Interviewer: The target is ribosomal-protein-alanine N-acetyltransferase from Halolamina.

Target sequence: MIRDARPADRAAISRLQQRLPEPAPELLDPTAGGELLVSTADGAVVGYLLWFPGDPTYAAEVVVHPDYRREGRGRALFEEMFDRTPEGTAIELRVAAENEGAQRLYDELGFERVAVEPDAYDFGAGYRLRAVVDGD

Starting minibinder: MKKYKIILNLTTDEKMANRLIGILEKYAGAEIDDVKNKGKKYKVELIVDEEDVKKAKRLVKKRLGQVKIIVKEA

Folding the sequences together gives this model.
Amino acid sequence: MIRDARPADRAAISRLQQRLPEPAPELLDPTAGGELLVSTADGAVVGYLLWFPGDPTYAAEVVVHPDYRREGRGRALFEEMFDRTPEGTAIELRVAAENEGAQRLYDELGFERVAVEPDAYDFGAGYRLRAVVDGD
Amino acid sequence: MKKYKIILNLTTDEKMANRLIGILEKYAGAEIDDVKNKGKKYKVELIVDEEDVKKAKRLVKKRLGQVKIIVKEA
Repeated sequence: MIRDARPADRAAISRLQQRLPEPAPELLDPTAGGELLVSTADGAVVGYLLWFPGDPTYAAEVVVHPDYRREGRGRALFEEMFDRTPEGTAIELRVAAENEGAQRLYDELGFERVAVEPDAYDFGAGYRLRAVVDGD
Repeated sequence: MKKYKIILNLTTDEKMANRLIGILEKYAGAEIDDVKNKGKKYKVELIVDEEDVKKAKRLVKKRLGQVKIIVKEA
């Protein structure tokens, strides 16, 4: 199940966030303007998407708990974000050059590379990817 | 103690620019040196301590898709 995050979800989201190589816990502050979607299993939060609606829209973080991967939860989180985004809006994200699994998911979702960023991460290069809502 | 100037060249609206600045002030101790814009094209200059430069860059990159970041010793 995909839904908006609630205040009670913040501890679970923070624990999941720590799995990222470069987390930004400061961006969970509501004054940053981000929105949070969660993936739940039996009422427990097992994944989240932090995104910033706008023109363009930016998907900043996606995490799925390891025990719940390969169940389509990352795809479902992104599909809900697409459903909430006006047609014609560009959505952008960054992905590590070494993260081939996430790159395959983003390719399947219609994202295309628009830049190579050699210093995107402290640990290495990344790609900036872009999709337009309705597949274009 | 070393201070660094961070120069951000970004395309955004005023609301998003102000939210980014606020986050950098609150969490990276950034001090606003200058803000200029022409339409959606913003140039934001901030002063941060050396120890906060990495955090400031991370926050900017995580918050925005397209941004040019220039860092130099103040």

All structures and binding effects here are computed predictions, not measurements.

What does the binder mutation Arg63Leu do?

Designer: It is predicted to impair binding. Arg63, in the binder's second helix, rests against target Leu27 and Phe52 and hydrogen-bonds to the backbone of target Ala32. Leucine keeps the packing but cannot supply that bond, which probably explains the loss.

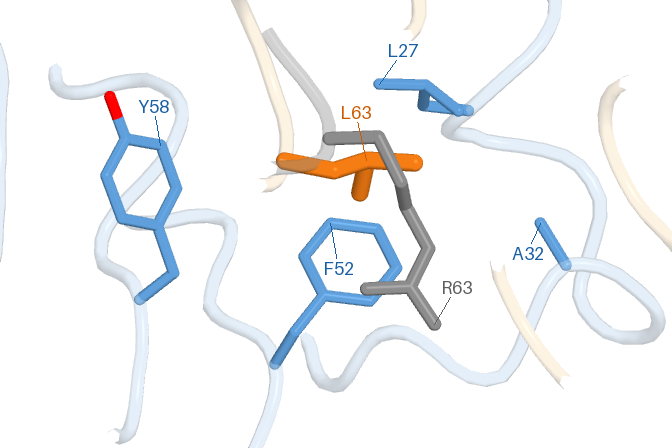
Arg63Leu (old side chain gray, new orange) with target Leu27, Ala32 and Phe52 (blue). These views use one predicted model apiece and draw its polar contacts as dashes; the text goes by what most predictions agree on, which may be fewer bonds.

Interviewer: What about Lys26Asp with Arg63Asp?

Designer: This mutant underperforms in silico. It has no reliable pose, so its contacts are unknown. Binder Lys26, in the first helix, normally pairs with target Asp29, which might repel an aspartate, but either charge reversal could be responsible.

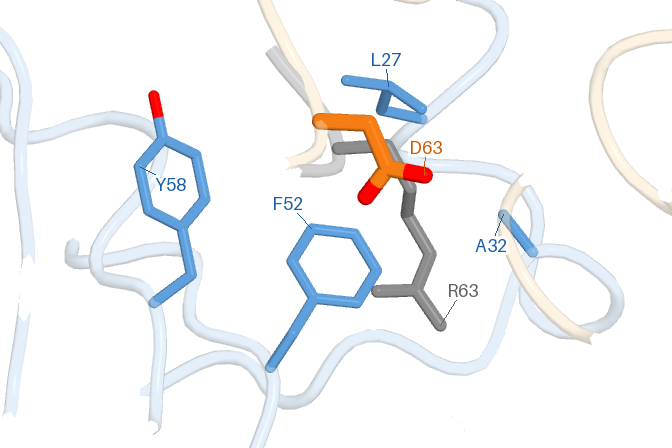
Arg63Asp with target Leu27, Ala32 and Phe52.

Interviewer: And Lys26Met?

Designer: It is predicted to be deleterious. Methionine gives up the salt bridge to target Asp29 and only grazes target Thr31, while binder Ile23 and Arg63 lose some packing. Which loss matters is unclear.

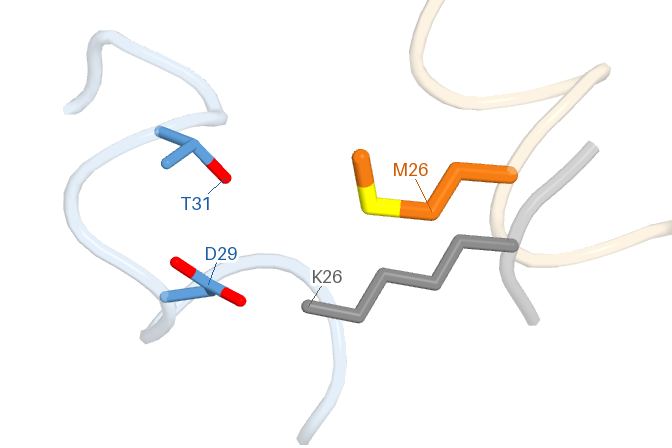
Lys26Met with target Asp29 and Thr31.

Interviewer: How does Tyr27Asn fare?

Designer: It underperforms the parent sequence in silico. This first-helix tyrosine lies against target Glu26 and Asp29 and hydrogen-bonds to the latter. Asparagine reaches only Glu26, suggesting that a ring covers this patch better.

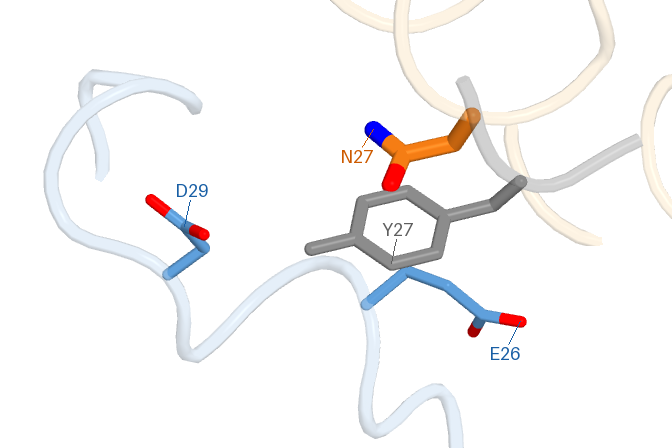
Tyr27Asn with target Glu26 and Asp29.

Interviewer: What happens with Arg19Tyr and Leu64Val?

Designer: Together they are predicted to improve binding greatly, and this mutant becomes the parent sequence. In the first helix, tyrosine keeps arginine's contacts with target Ala32 and Gly33 and adds Thr31, plausibly because a flat ring fits over small residues. In the loop after the second helix, valine retains leucine's backbone hydrogen bond to target Arg94. Binder Met16 and Lys40 also gain contacts. Neither mutation can be credited alone.

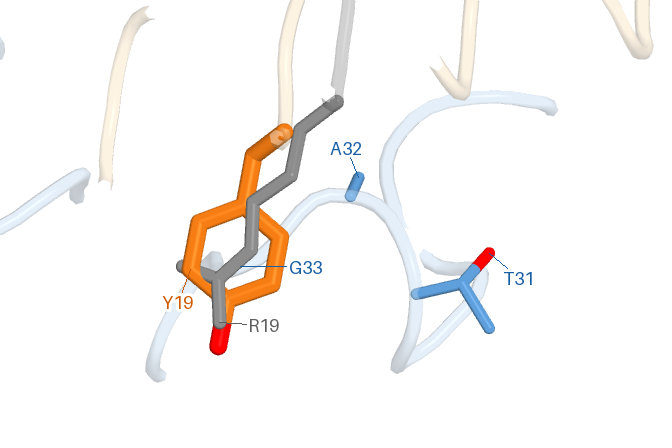
Arg19Tyr with target Thr31, Ala32 and Gly33.

Interviewer: And Tyr27Lys with Lys54Arg?

Designer: The pair is predicted to be highly damaging. Yet Lys27 forms a salt bridge with target Asp29, and Arg54, in the second helix, preserves one with target Asp122. Binder Met16, Tyr19 and Arg58 each lose a contact, so the wider fit may suffer despite matching charges.

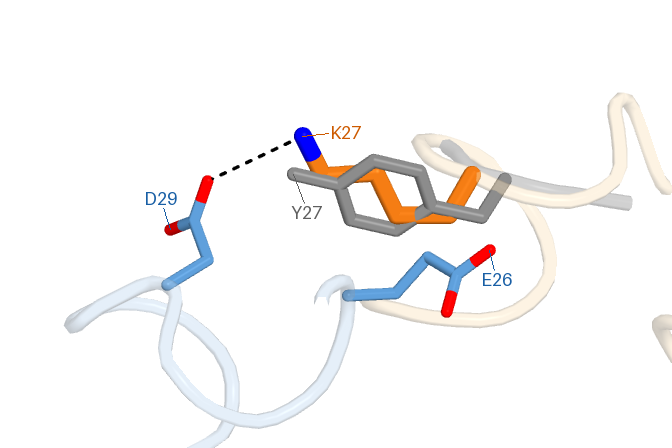
Tyr27Lys with target Glu26 and Asp29.

Interviewer: Suppose Tyr27Lys comes with Arg58Tyr?

Designer: That is predicted to impair binding severely. No dependable pose emerges. The parent's Arg58, in the second helix, bonds to the backbone of target Pro23 and pairs with target Glu26. Tyrosine lacks that charge, though the two mutations' effects cannot be separated.

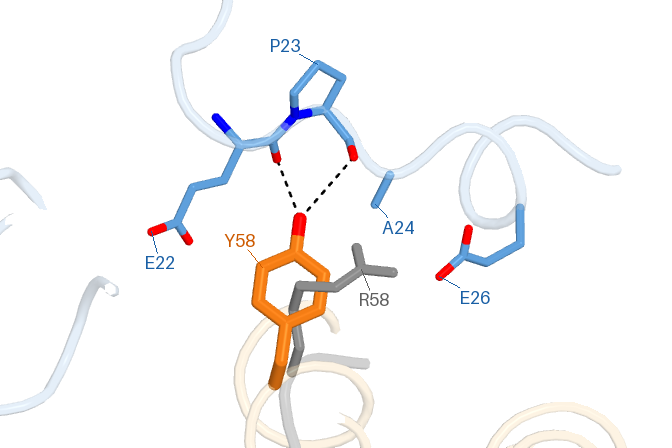
Arg58Tyr with target Glu22, Pro23, Ala24 and Glu26.

Interviewer: What of Lys26Asn with Leu59Lys?

Designer: This mutant underperforms by a wide margin in silico, and its placement is uncertain. Binder Leu59, in the second helix, normally nestles against target Glu26 and Leu27. Burying a charge there may be costly, but Lys26Asn could also contribute.

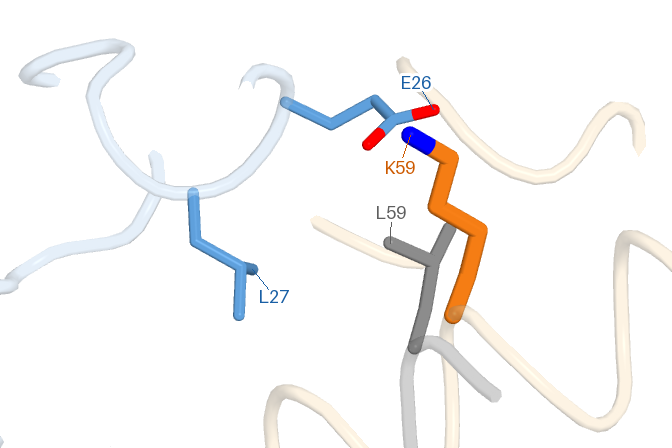
Leu59Lys, laid onto the parent's pose, with target Glu26 and Leu27.

Interviewer: How about Thr11Val with Asp33Leu?

Designer: They are predicted to be beneficial, and both join the parent sequence. Both sit in binder strands: residue 11 only brushes target Pro56, before and after, and residue 33 makes no lasting target contact. Binder Gly65 gains a backbone hydrogen bond to target Arg128, but the contacts offer no clear explanation.

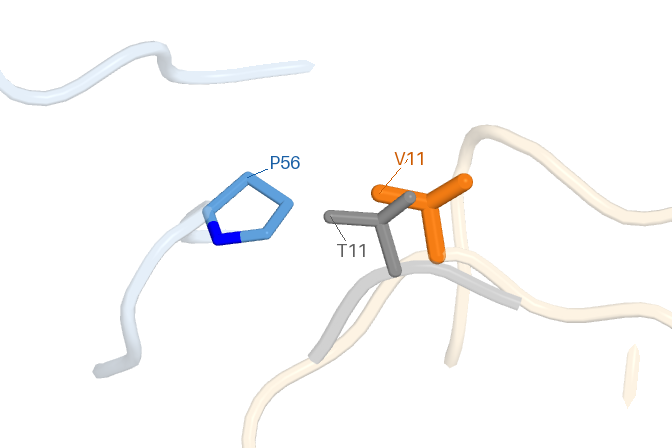
Thr11Val with target Pro56.

Interviewer: And Met16Asn?

Designer: It outperforms the parent sequence in silico and is carried forward. Methionine, in the first helix, leans on target Phe52 and Pro53, whereas asparagine hydrogen-bonds to that proline's backbone. A short polar side chain seems to suit this loop edge.

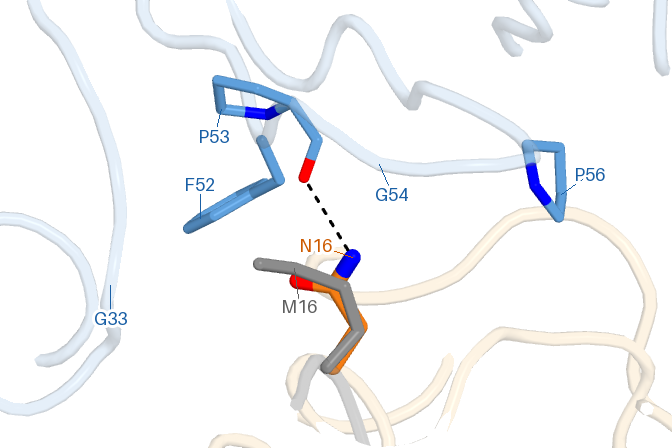
Met16Asn with target Phe52, Pro53 and Gly54.

Interviewer: What do Lys61Ser and Lys62Asn do?

Designer: They are predicted to be strongly deleterious. These second-helix lysines form salt bridges with target Asp119 and Glu61, respectively, and bond to the target's backbone. Serine and asparagine make hydrogen bonds involving target Tyr58, Arg128 and Arg94, but both bridges disappear. Losing so much reach and charge at once is a likely cause.

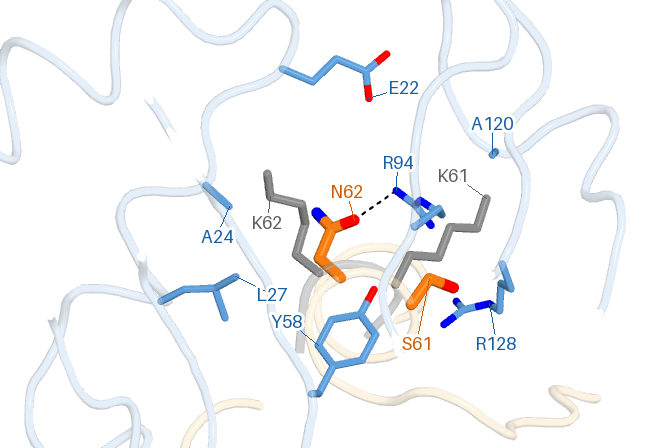
Lys61Ser and Lys62Asn with target Glu22, Tyr58, Arg94 and Arg128.

Interviewer: And Thr12Trp with Ile23Met?

Designer: This mutant badly underperforms in silico. Tryptophan, in a binder loop, engages target Pro56, which threonine only skims. In the first helix, methionine contacts target Leu27 instead of Ala32, while binder Leu59 loses that same leucine and Arg58 loses its salt bridge. Methionine may crowd the second helix, though tryptophan could share the blame.

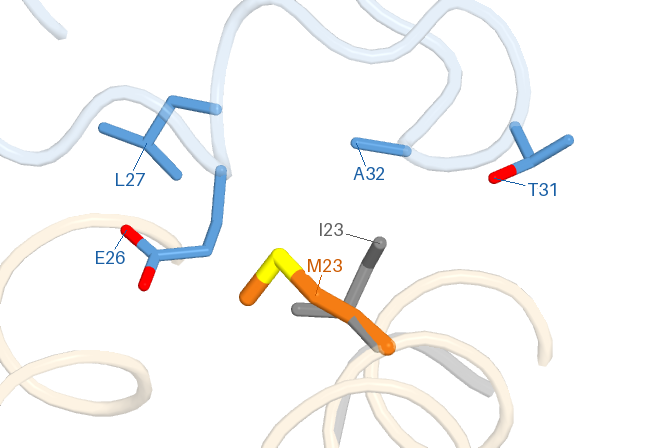
Ile23Met with target Glu26, Leu27 and Ala32.

Interviewer: How does Arg63Trp compare?

Designer: It is predicted to impair binding sharply. Tryptophan presses against target Leu27, Ala32 and Phe52 but lacks arginine's bond to the Ala32 backbone. As with leucine, nonpolar contact seems a poor substitute, and bulk may add to the cost.

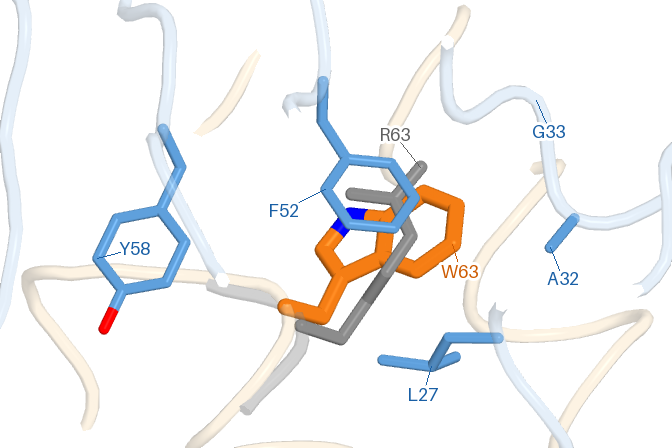
Arg63Trp with target Leu27, Ala32 and Phe52.

Interviewer: What about Lys62Asn with Val64Met?

Designer: The pair is predicted to be neutral, so the parent sequence stays. Asparagine loses the salt bridge to target Glu61 but still contacts target Glu22 and Ala24, and methionine keeps the backbone bond to target Arg94. This suggests that the earlier damage involved Lys61Ser, alone or in combination.

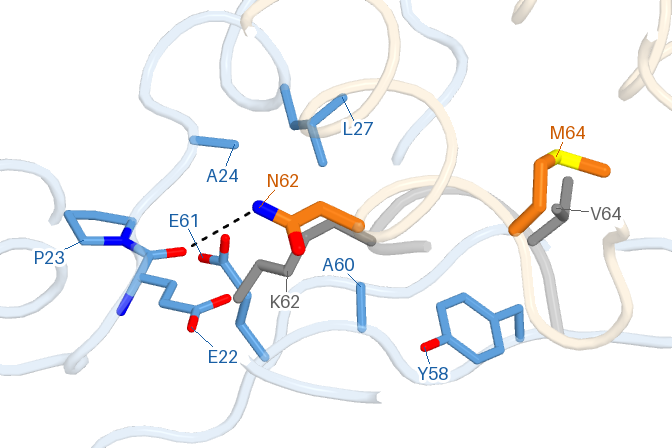
Lys62Asn and Val64Met with target Glu22, Ala24 and Glu61.

Interviewer: And Gln66Glu?

Designer: It is predicted to be tolerated, but is not kept. This loop residue retains its backbone bond to target Glu92 and its packing against target Arg128. Losing a hydrogen bond to target Arg130 and placing a like charge near Glu92 apparently cost little.

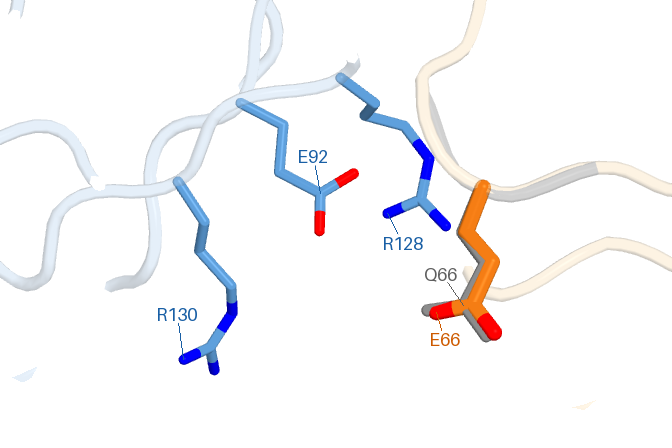
Gln66Glu with target Glu92, Arg128 and Arg130.

Interviewer: What if Tyr27His accompanies Gln66Glu?

Designer: The mutant roughly matches the parent sequence in silico and does not replace it. Histidine reproduces tyrosine's contacts with target Glu26 and Asp29, consistent with a preference for a polar ring. Here binder Glu66 also pairs with target Arg130.

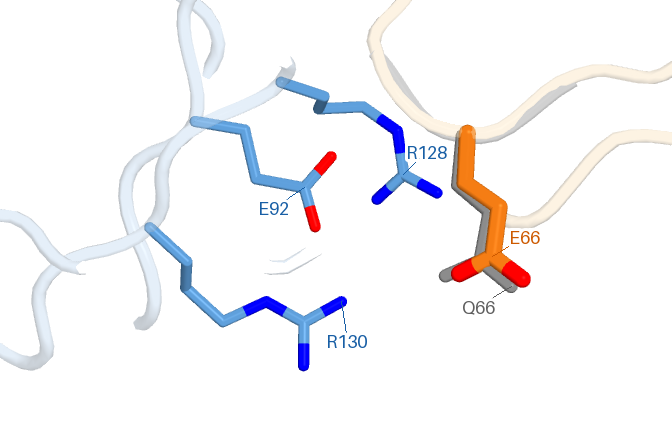
Gln66Glu in the double mutant, with target Glu92, Arg128 and Arg130.

Interviewer: How does Lys26Ile fare?

Designer: It is predicted to be neutral and is not adopted. Like methionine, isoleucine loses the bridge to target Asp29 and hardly reaches target Thr31. Binder Tyr27 lets go of Asp29 too. Those contacts seem dispensable in this parent, leaving methionine's earlier penalty unexplained.

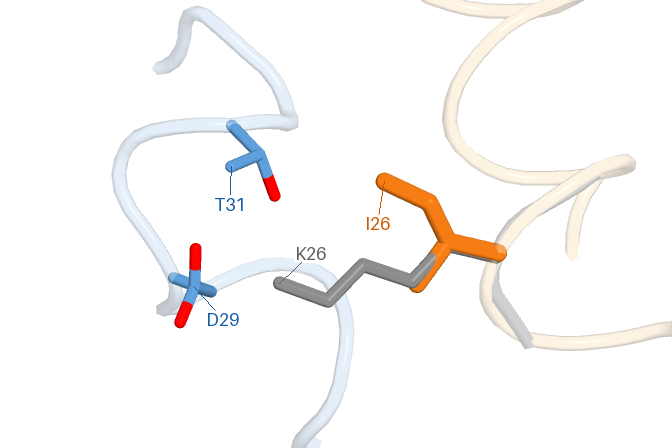
Lys26Ile with target Asp29 and Thr31.

Interviewer: And Arg63His?

Designer: It is predicted to be tolerated, with arginine staying in the parent sequence. Histidine loses contact with target Leu27 but keeps target Phe52 and the bond to the Ala32 backbone. That bond, missing with leucine and tryptophan, appears to be what this position needs.

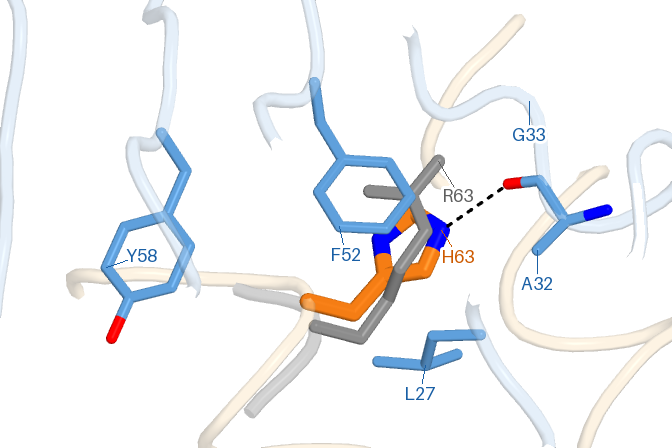
Arg63His with target Leu27, Ala32 and Phe52.

Interviewer: Which design is best overall?

Designer: The one carrying Thr11Val, Met16Asn, Arg19Tyr, Asp33Leu and Leu64Val. It far outperforms the start in silico, with a confidently predicted interface.

Its sequence: MKKYKIILNLVTDEKNANYLIGILEKYAGAEILDVKNKGKKYKVELIVDEEDVKKAKRLVKKRVGQVKIIVKEA

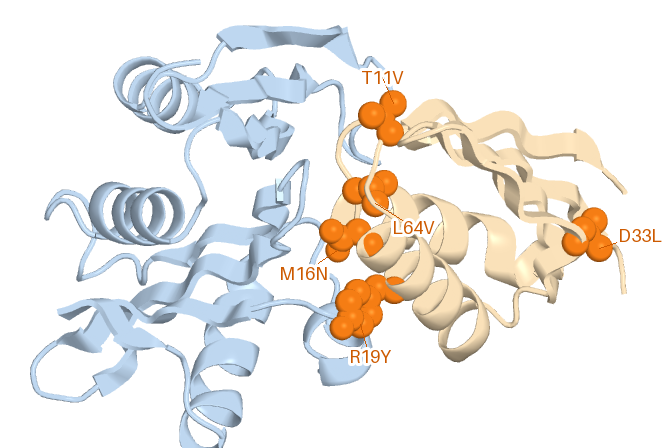
The final complex, with the target pale blue, the binder pale orange and side chains that differ from the start as orange spheres.

Interviewer: What does this target want from a binder?

Designer: The predictions favor two helices that combine packing with hydrogen bonds to the target's backbone. On the binder's first helix, they favor asparagine at 16 and a polar ring at 27. Tyrosine at 19 belongs to the largest predicted gain, although it arrives together with valine at 64.

On the second helix, position 63 is best served by a donor to the backbone of target Ala32, either arginine or histidine. Double mutants suggest, less firmly, keeping Arg58 and Lys61 facing target acids, with Leu59 and the first helix's Ile23 providing nonpolar packing. The binder loop from 64 to 66 bonds mainly through its backbone and accepts some variation.

The predictions argue against leucine or tryptophan at 63, asparagine at 27, methionine at 26, and removing both lysines at 61 and 62.